# Edits to a nanobody against a *Xenorhabdus* zinc-finger-containing protein

The target was a zinc-finger-containing protein from *Xenorhabdus*, possibly represented here by a single domain. The binder was a nanobody, with residues numbered sequentially along the chain.

Target sequence: DIPMGSLADKKTRQARVSAHRYFDDVVRSRNLERTEAYQWLARQLDISFNTCHFGWFDTDMCKKAESICRRFK

Starting binder sequence: QVQLVESGGGLVQAGGSLRLSCAASRRTDDLAQVAWFRQAPGKEREFVAKIRWYSDKTTYGDSVKGRFTISRDKGKNTVYLQMDSLKPEDTAVYYCAANTFVARTTNADDYQYWGQGTQVTVSS

This is the structural model for those sequences.
């Protein structure tokens, strides 16, 4: 059977989708280039640009990113 | 709201150099771009240069390309305009302008915040 990791993966995937949606709103509302918006987000999260990828975020990072994007919007 | 204060203007001989500063008040987390415009008497406001706040990408007006450099100090809320090889035609009031979004054009009408301006006079 599939271990509890499958449930955790689902919550993480859902958090990534939600955070990415708010990020996309920032890109559109501020007319930023996508790369430029990732540079901004990386700075806000205090991580390198090269590691700023939603697919690599855990749930906590996703919630942090979402909160940042909501305030910036 | 952002307040912008220009400094560094003055009188200089042709061929000389000046460095303008634009200090932005409040947190700059909201800025997307900062630009310099200039206005000579009897003329419309002319785009000089802009810098994208997060990417540091720069754009220059044709009349200043190669002579002027826009920059900013990372970690400071200050944008600079280094003006080299100045000509009498560069005489104008120089304005700092900023947006919380990237303007679609270089038209002055697309900019949200403006400084009061600093006079640059280039004598022949």

## The site and the starting interface

The binder sat on a helical surface of the target with a short loop, N31 to E33, running through it. This patch offered acidic residues (E33, E36), a basic one (R30) and an aromatic one (W40). In CDR2 of the binder, R52 formed salt bridges with E33 and E36, K57 formed another with E33, and Y54 lay against W40. In CDR1, the backbone of D30 hydrogen-bonded to R30. In CDR3, T100 and V102 made backbone hydrogen bonds to R30, V102 made another to N31 and also rested against it, and F101 covered R30.

The structures and effects described here were all computed, not measured; they are plausible but remain untested. Each trial was compared with the template, meaning the best design up to that point.

## Trial 1: R104K

R104, in CDR3, grazed N31 of the target. The edit R104->K kept the positive charge on a different side chain. Taken by itself, it was predicted not to change binding, and the template stayed as it was. K104 made the same marginal contact, which probably explains why so little changed.

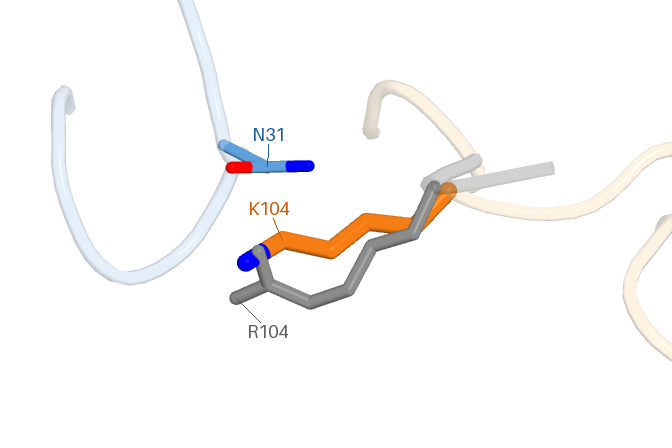
Close-up of R104->K in the binder, with N31 of the target. Each close-up shows one of several predicted models, with close polar atoms joined by dashes; a bond that most other predictions lack is treated as absent in the text.

## Trial 2: A32L and A103P

A32, in CDR1, made only slight contact with L32 and E36 of the target, and A103, in CDR3, had no steady contact. The edits were A32->L + A103->P. The comment to attach to this pair is that it seemed to help binding, with a large predicted gain, and it became the template. L32 of the binder now rested on R30, L32 and F72, while P103 grazed N31. Y54 also reached Q39, R43 and Q44. The larger hydrophobic side chain at 32 probably contributed, but the two edits were not separated.

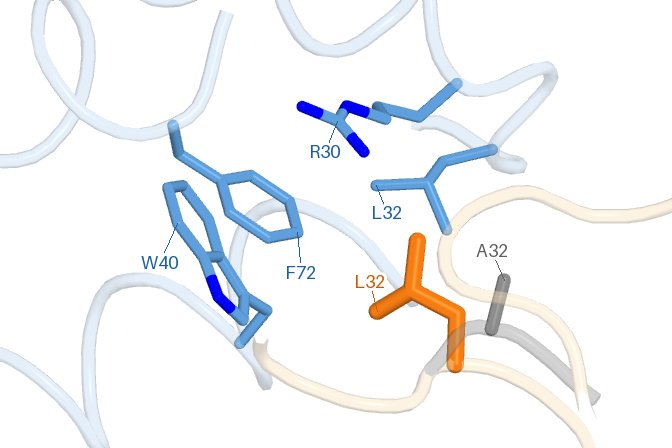
Close-up of A32->L in the binder, with R30, L32, W40 and F72 of the target.

## Trial 3: S55G and R104K

S55, in CDR2, lay against E36, and R104 still grazed N31. The edits were S55->G + R104->K. Bearing both substitutions, the binder was predicted to bind the target far less strongly, and the template was kept. G55 lost the contact with E36 and made a backbone hydrogen bond to Q39 instead; K104 touched N31 much as before. Suspicion falls on the lost side chain at 55, since R104->K had been neutral alone on the starting design.

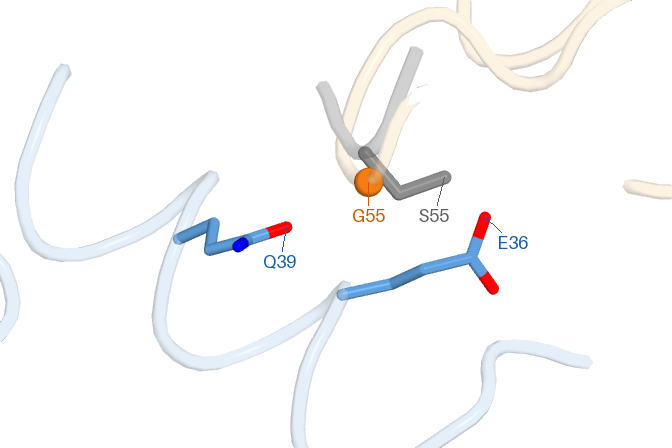
Close-up of S55->G in the binder, with E36 and Q39 of the target.

## Trial 4: V102I

V102 made backbone hydrogen bonds to R30 and N31, and its side chain rested on N31. The edit V102->I enlarged that side chain. It was predicted to help binding to the target, a plain gain, and the edited design became the template. I102 kept every earlier contact and added one with L32 of the target. The extra hydrophobic bulk probably accounts for the improvement.

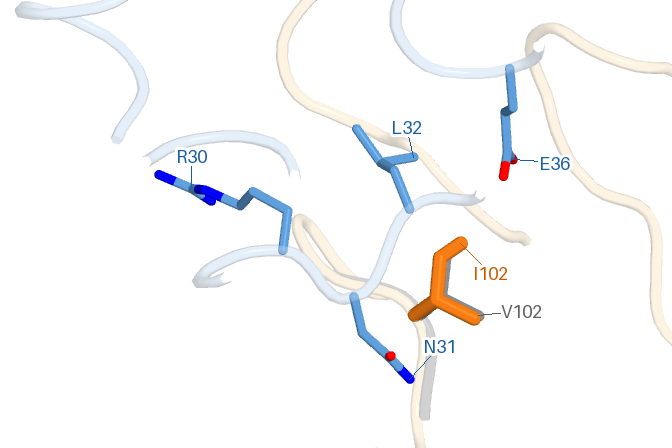
Close-up of V102->I in the binder, with R30, N31, L32 and E36 of the target.

## Trial 5: L32P and T100S

L32 of the binder covered R30, L32 and F72, and T100 made two hydrogen bonds to R30, one of them through its backbone. The edits were L32->P + T100->S. On the prediction, this pair seemed to hurt binding badly, and it was not carried forward. No reliable placement of the variant was obtained, so its contacts cannot explain the loss. Proline's restricted backbone may have been one cause.

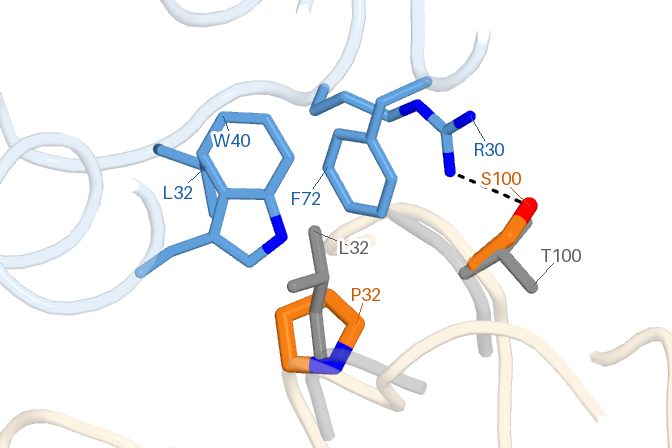
Close-up of L32->P + T100->S in the binder, with R30, L32, W40 and F72 of the target.

## Trial 6: L32M and Y54W

L32 held its hydrophobic position, and Y54 touched Q39, W40 and R43 while hydrogen-bonding to Q44. The edits were L32->M + Y54->W. With both in place, the binder was predicted to bind with essentially unchanged strength, and the template stood. M32 touched L32, W40 and F72; W54 touched E36, Q39, W40 and R43 but lost the bond to Q44. D29 of the binder gained a salt bridge with R43 and a backbone hydrogen bond to Q44, while I102 lost its contact with L32. These gains and losses may have balanced.

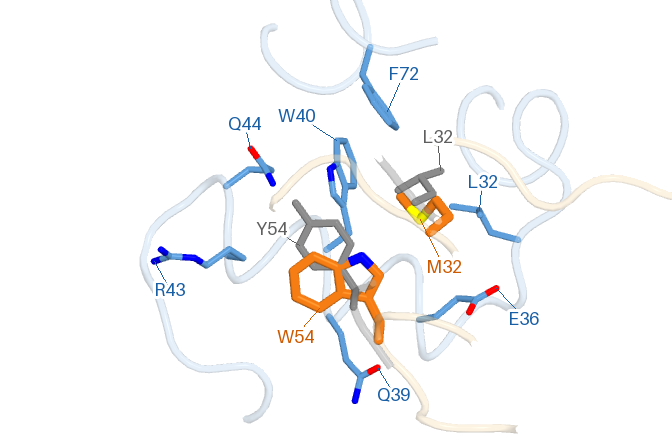
Close-up of Y54->W + L32->M in the binder, with L32, E36, Q39, W40, R43, Q44 and F72 of the target.

## Trial 7: F101S and P103L

F101 covered R30, and P103 grazed N31. The edits were F101->S + P103->L. Together they were predicted to hurt binding severely, and the template was retained. The variant could not be placed with confidence. Losing the large aromatic side chain at 101 is a plausible cause, though P103->L may have shared in it.

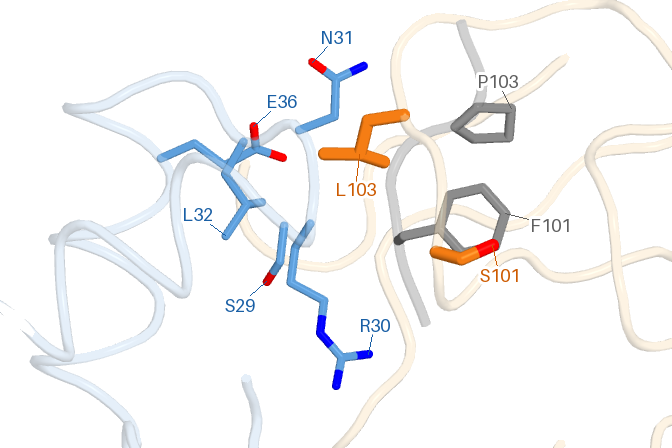
Close-up of P103->L + F101->S in the binder, laid onto the earlier design's pose, with S29, R30, N31, L32 and E36 of the target.

## Trial 8: D30E and Q33L

D30, in CDR1, now only grazed F72, and Q33 had no steady contact with the target. The edits were D30->E + Q33->L. This pair seemed, by prediction, to help binding, a plain gain, and it was carried forward as the template. E30 rested on F72, while L33 still made no steady contact. The longer side chain at 30 may explain the gain, but an indirect effect of Q33->L cannot be excluded.

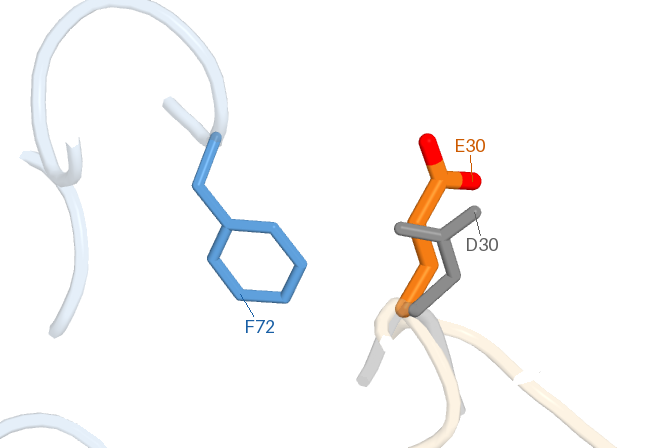
Close-up of D30->E in the binder, with F72 of the target.

## Trial 9: I102T and R104K

I102 combined backbone hydrogen bonds to R30 and N31 with side-chain contacts to N31 and L32. R104 grazed N31. The edits were I102->T + R104->K. Bearing them, the binder was predicted to bind far less strongly, and the template was unchanged. T102 kept the backbone bonds and gained side-chain hydrogen bonds to the backbones of R30 and N31, but its hydrophobic contacts were gone. That loss probably mattered more than the new polar bonds.

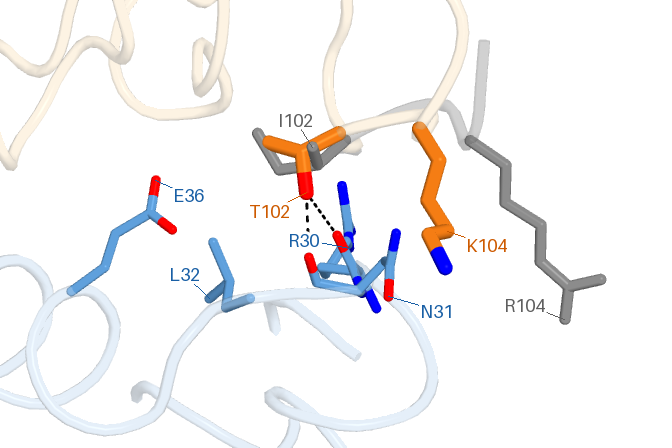
Close-up of I102->T + R104->K in the binder, with R30, N31, L32 and E36 of the target.

## Trial 10: I102L

I102 was edited again, this time alone and to a side chain of similar size: I102->L. It was predicted to hurt binding to the target, by a large margin, so isoleucine remained in the template. L102 showed the same contacts as I102, so they do not explain the result. The different branching of the side chain may have fitted less well.

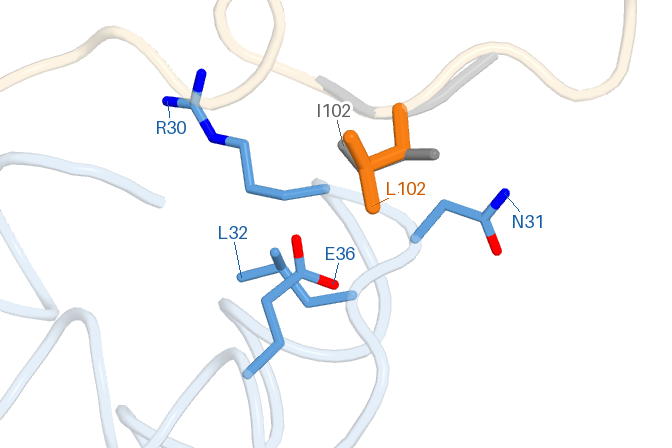
Close-up of I102->L in the binder, with R30, N31, L32 and E36 of the target.

## Trial 11: R52K and R104L

R52, in CDR2, formed a salt bridge with E36 in the template, and R104 grazed N31. The edits were R52->K + R104->L. The pair seemed, in the model, to be strongly detrimental to binding, and it was dropped. K52 formed salt bridges with both E33 and E36, and L104 still grazed N31. The contacts therefore give no clear reason for the loss, nor do they show which edit caused it.

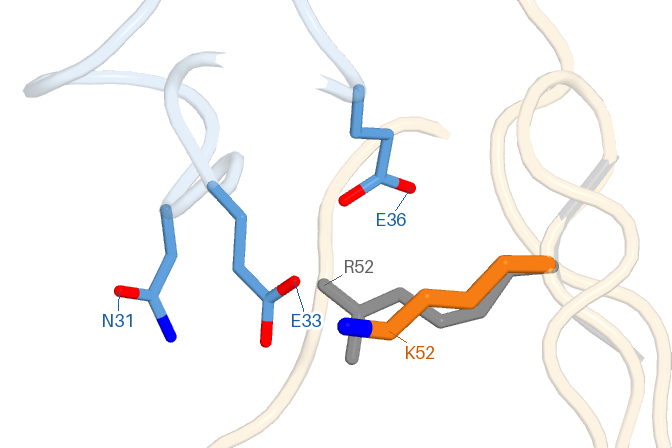
Close-up of R52->K in the binder, with N31, E33 and E36 of the target.

## Trial 12: R52M

The salt bridge from R52 to E36 was tested directly by R52->M, which removed the charge. Bearing this substitution, the binder was predicted to bind the target far less strongly, and the template was kept. M52 still lay against E36, but without a salt bridge, and K57 lost its own with E33. Losing positive charge beside two acidic residues probably explains the drop.

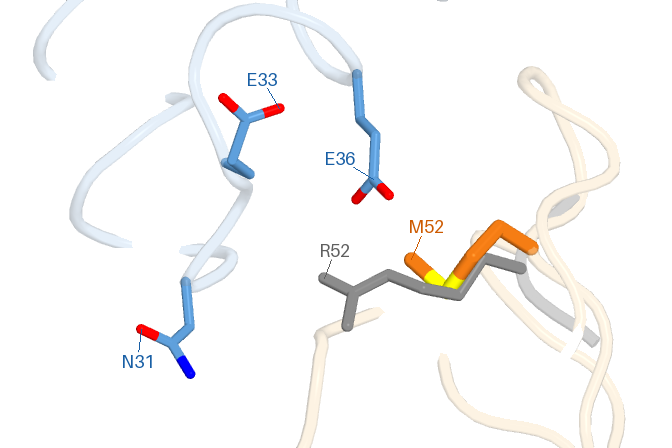
Close-up of R52->M in the binder, with N31, E33 and E36 of the target.

## Trial 13: R52K and Y54L

R52 paired with E36, while Y54 touched Q39, W40 and R43 and hydrogen-bonded to Q44. The edits were R52->K + Y54->L. They were predicted to hurt binding greatly, and the template did not change. K52 bridged E33 and E36, and S55 gained a hydrogen bond to E36. L54, however, kept only W40 of its former partners, adding E36. The lost aromatic and polar contacts at 54 may have outweighed the gains.

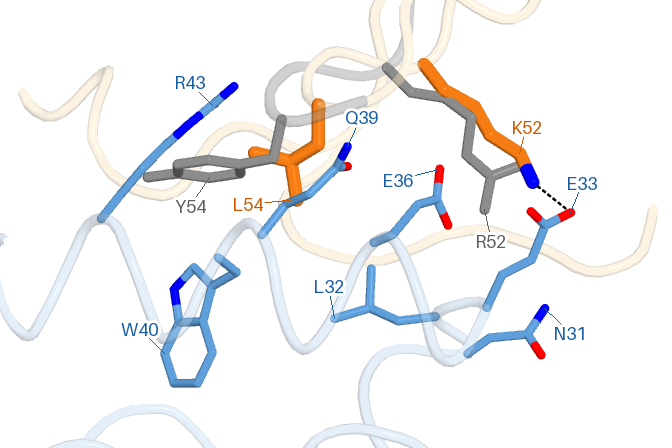
Close-up of Y54->L + R52->K in the binder, with N31, L32, E33, E36, Q39, W40 and R43 of the target.

## Trial 14: L32Y and T100M

L32 lay against R30, L32 and F72, and T100 hydrogen-bonded to R30. The edits were L32->Y + T100->M. This combination seemed, by prediction, to hurt binding heavily, and it went no further. With no trustworthy placement, the cause stays open; both new side chains are larger and may have been hard to accommodate.

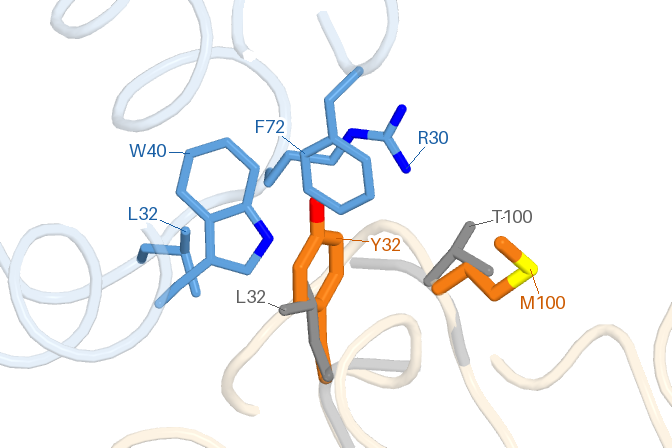
Close-up of L32->Y + T100->M in the binder, laid onto the earlier design's pose, with R30, L32, W40 and F72 of the target.

## Trial 15: Y54V and T100I

Y54 made its contacts with Q39, W40, R43 and Q44, and T100 its hydrogen bonds to R30. The edits were Y54->V + T100->I. Bearing both, the binder was predicted to bind far less strongly, and the template survived. The variant had no dependable pose. Valine lacks tyrosine's ring and hydroxyl, a likely handicap, but the share of T100->I is unknown.

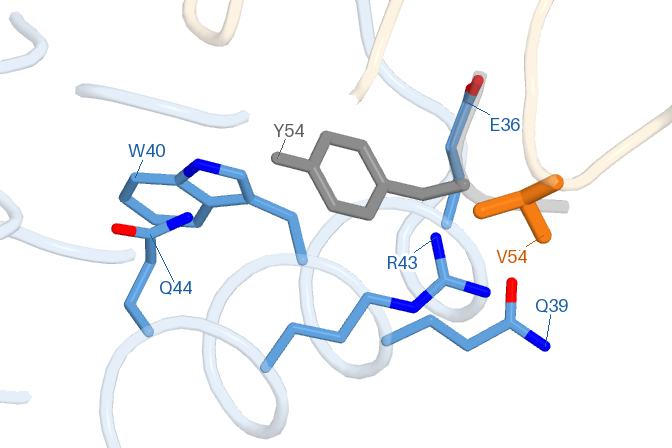
Close-up of Y54->V in the binder, with E36, Q39, W40, R43 and Q44 of the target.

## Trial 16: I102N

I102, with its backbone bonds to R30 and N31 and its hydrophobic contacts, was edited alone to a polar residue: I102->N. It was predicted to hurt binding to the target, again by a large margin, and was not adopted. N102 kept only a hydrogen bond to N31. P103 now touched N31 and L32, and R104 bonded to the backbone of N31, but E30 lost F72. The polar side chain probably could not replace the hydrophobic one.

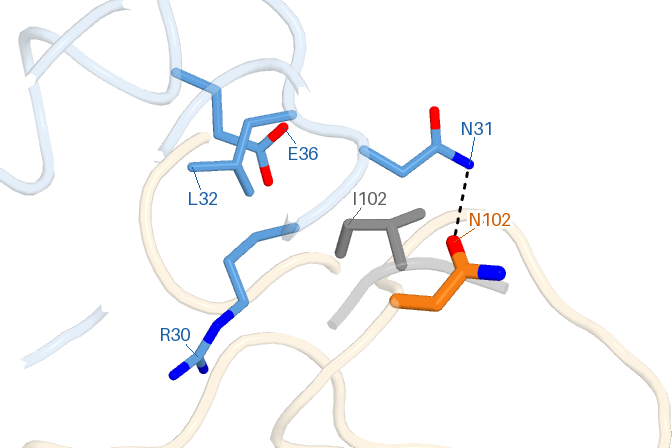
Close-up of I102->N in the binder, with R30, N31, L32 and E36 of the target.

## Trial 17: L32I and Y54L

L32 covered R30, L32 and F72, and Y54 held its four partners. The edits were L32->I + Y54->L. On the prediction, the pair seemed to weaken binding markedly, and the template stayed in place. I32 lost R30, and L54 touched only E36 and W40. E30, S55 and I102 also lost contacts, with F72, E36 and L32 respectively, while R52 gained one with E33. The loss of tyrosine's ring and hydroxyl may again have contributed.

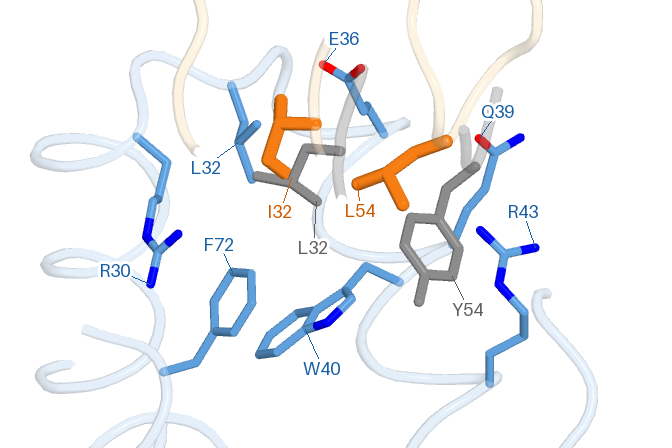
Close-up of Y54->L + L32->I in the binder, with R30, L32, E36, Q39, W40, R43 and F72 of the target.

## The final design

The best design overall was the template set in trial 8, carrying A32->L, A103->P, V102->I, D30->E and Q33->L. It was predicted to bind far more strongly than the starting design.

Final binder sequence: QVQLVESGGGLVQAGGSLRLSCAASRRTDELLLVAWFRQAPGKEREFVAKIRWYSDKTTYGDSVKGRFTISRDKGKNTVYLQMDSLKPEDTAVYYCAANTFIPRTTNADDYQYWGQGTQVTVSS

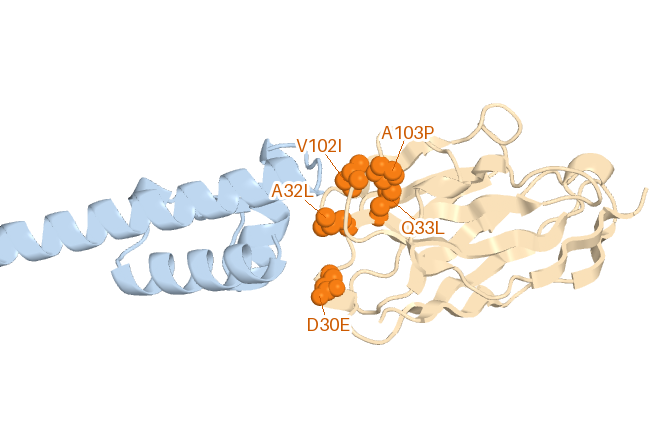
The whole final complex, with the target in pale blue, the binder in pale orange and the side chains that differ from the start as orange spheres.

## What this target wants from a binder

The predictions favor a positive charge at 52, facing E33 and E36. Arginine was the best choice; methionine failed alone, and lysine appeared only in losing pairs despite keeping salt bridges. K57, never edited, supplied a second positive charge for E33.

Position 102 favored isoleucine specifically. Valine was weaker, leucine and asparagine were much worse alone, and threonine was much worse alongside R104->K. Both hydrophobicity and shape therefore seem to matter beside N31 and L32.

Position 32 appeared to want a medium-sized, flexible hydrophobic side chain against L32 and F72. Leucine served well and methionine was tolerated alongside Y54->W, while proline, tyrosine and isoleucine occurred only in losing pairs. Position 54 appeared to want a large aromatic residue near W40: tyrosine, or tryptophan alongside L32->M, but not leucine or valine, again judged only in pairs.

The evidence elsewhere is less direct. Glutamate at 30 may help by reaching F72, and serine at 55, threonine at 100 and phenylalanine at 101 are best kept, since every pair that changed one of them was predicted to lose heavily. Position 104 accepted lysine in the starting design and seems to matter less. Above all, the predictions advise against removing the charge at 52 or putting a polar side chain at 102.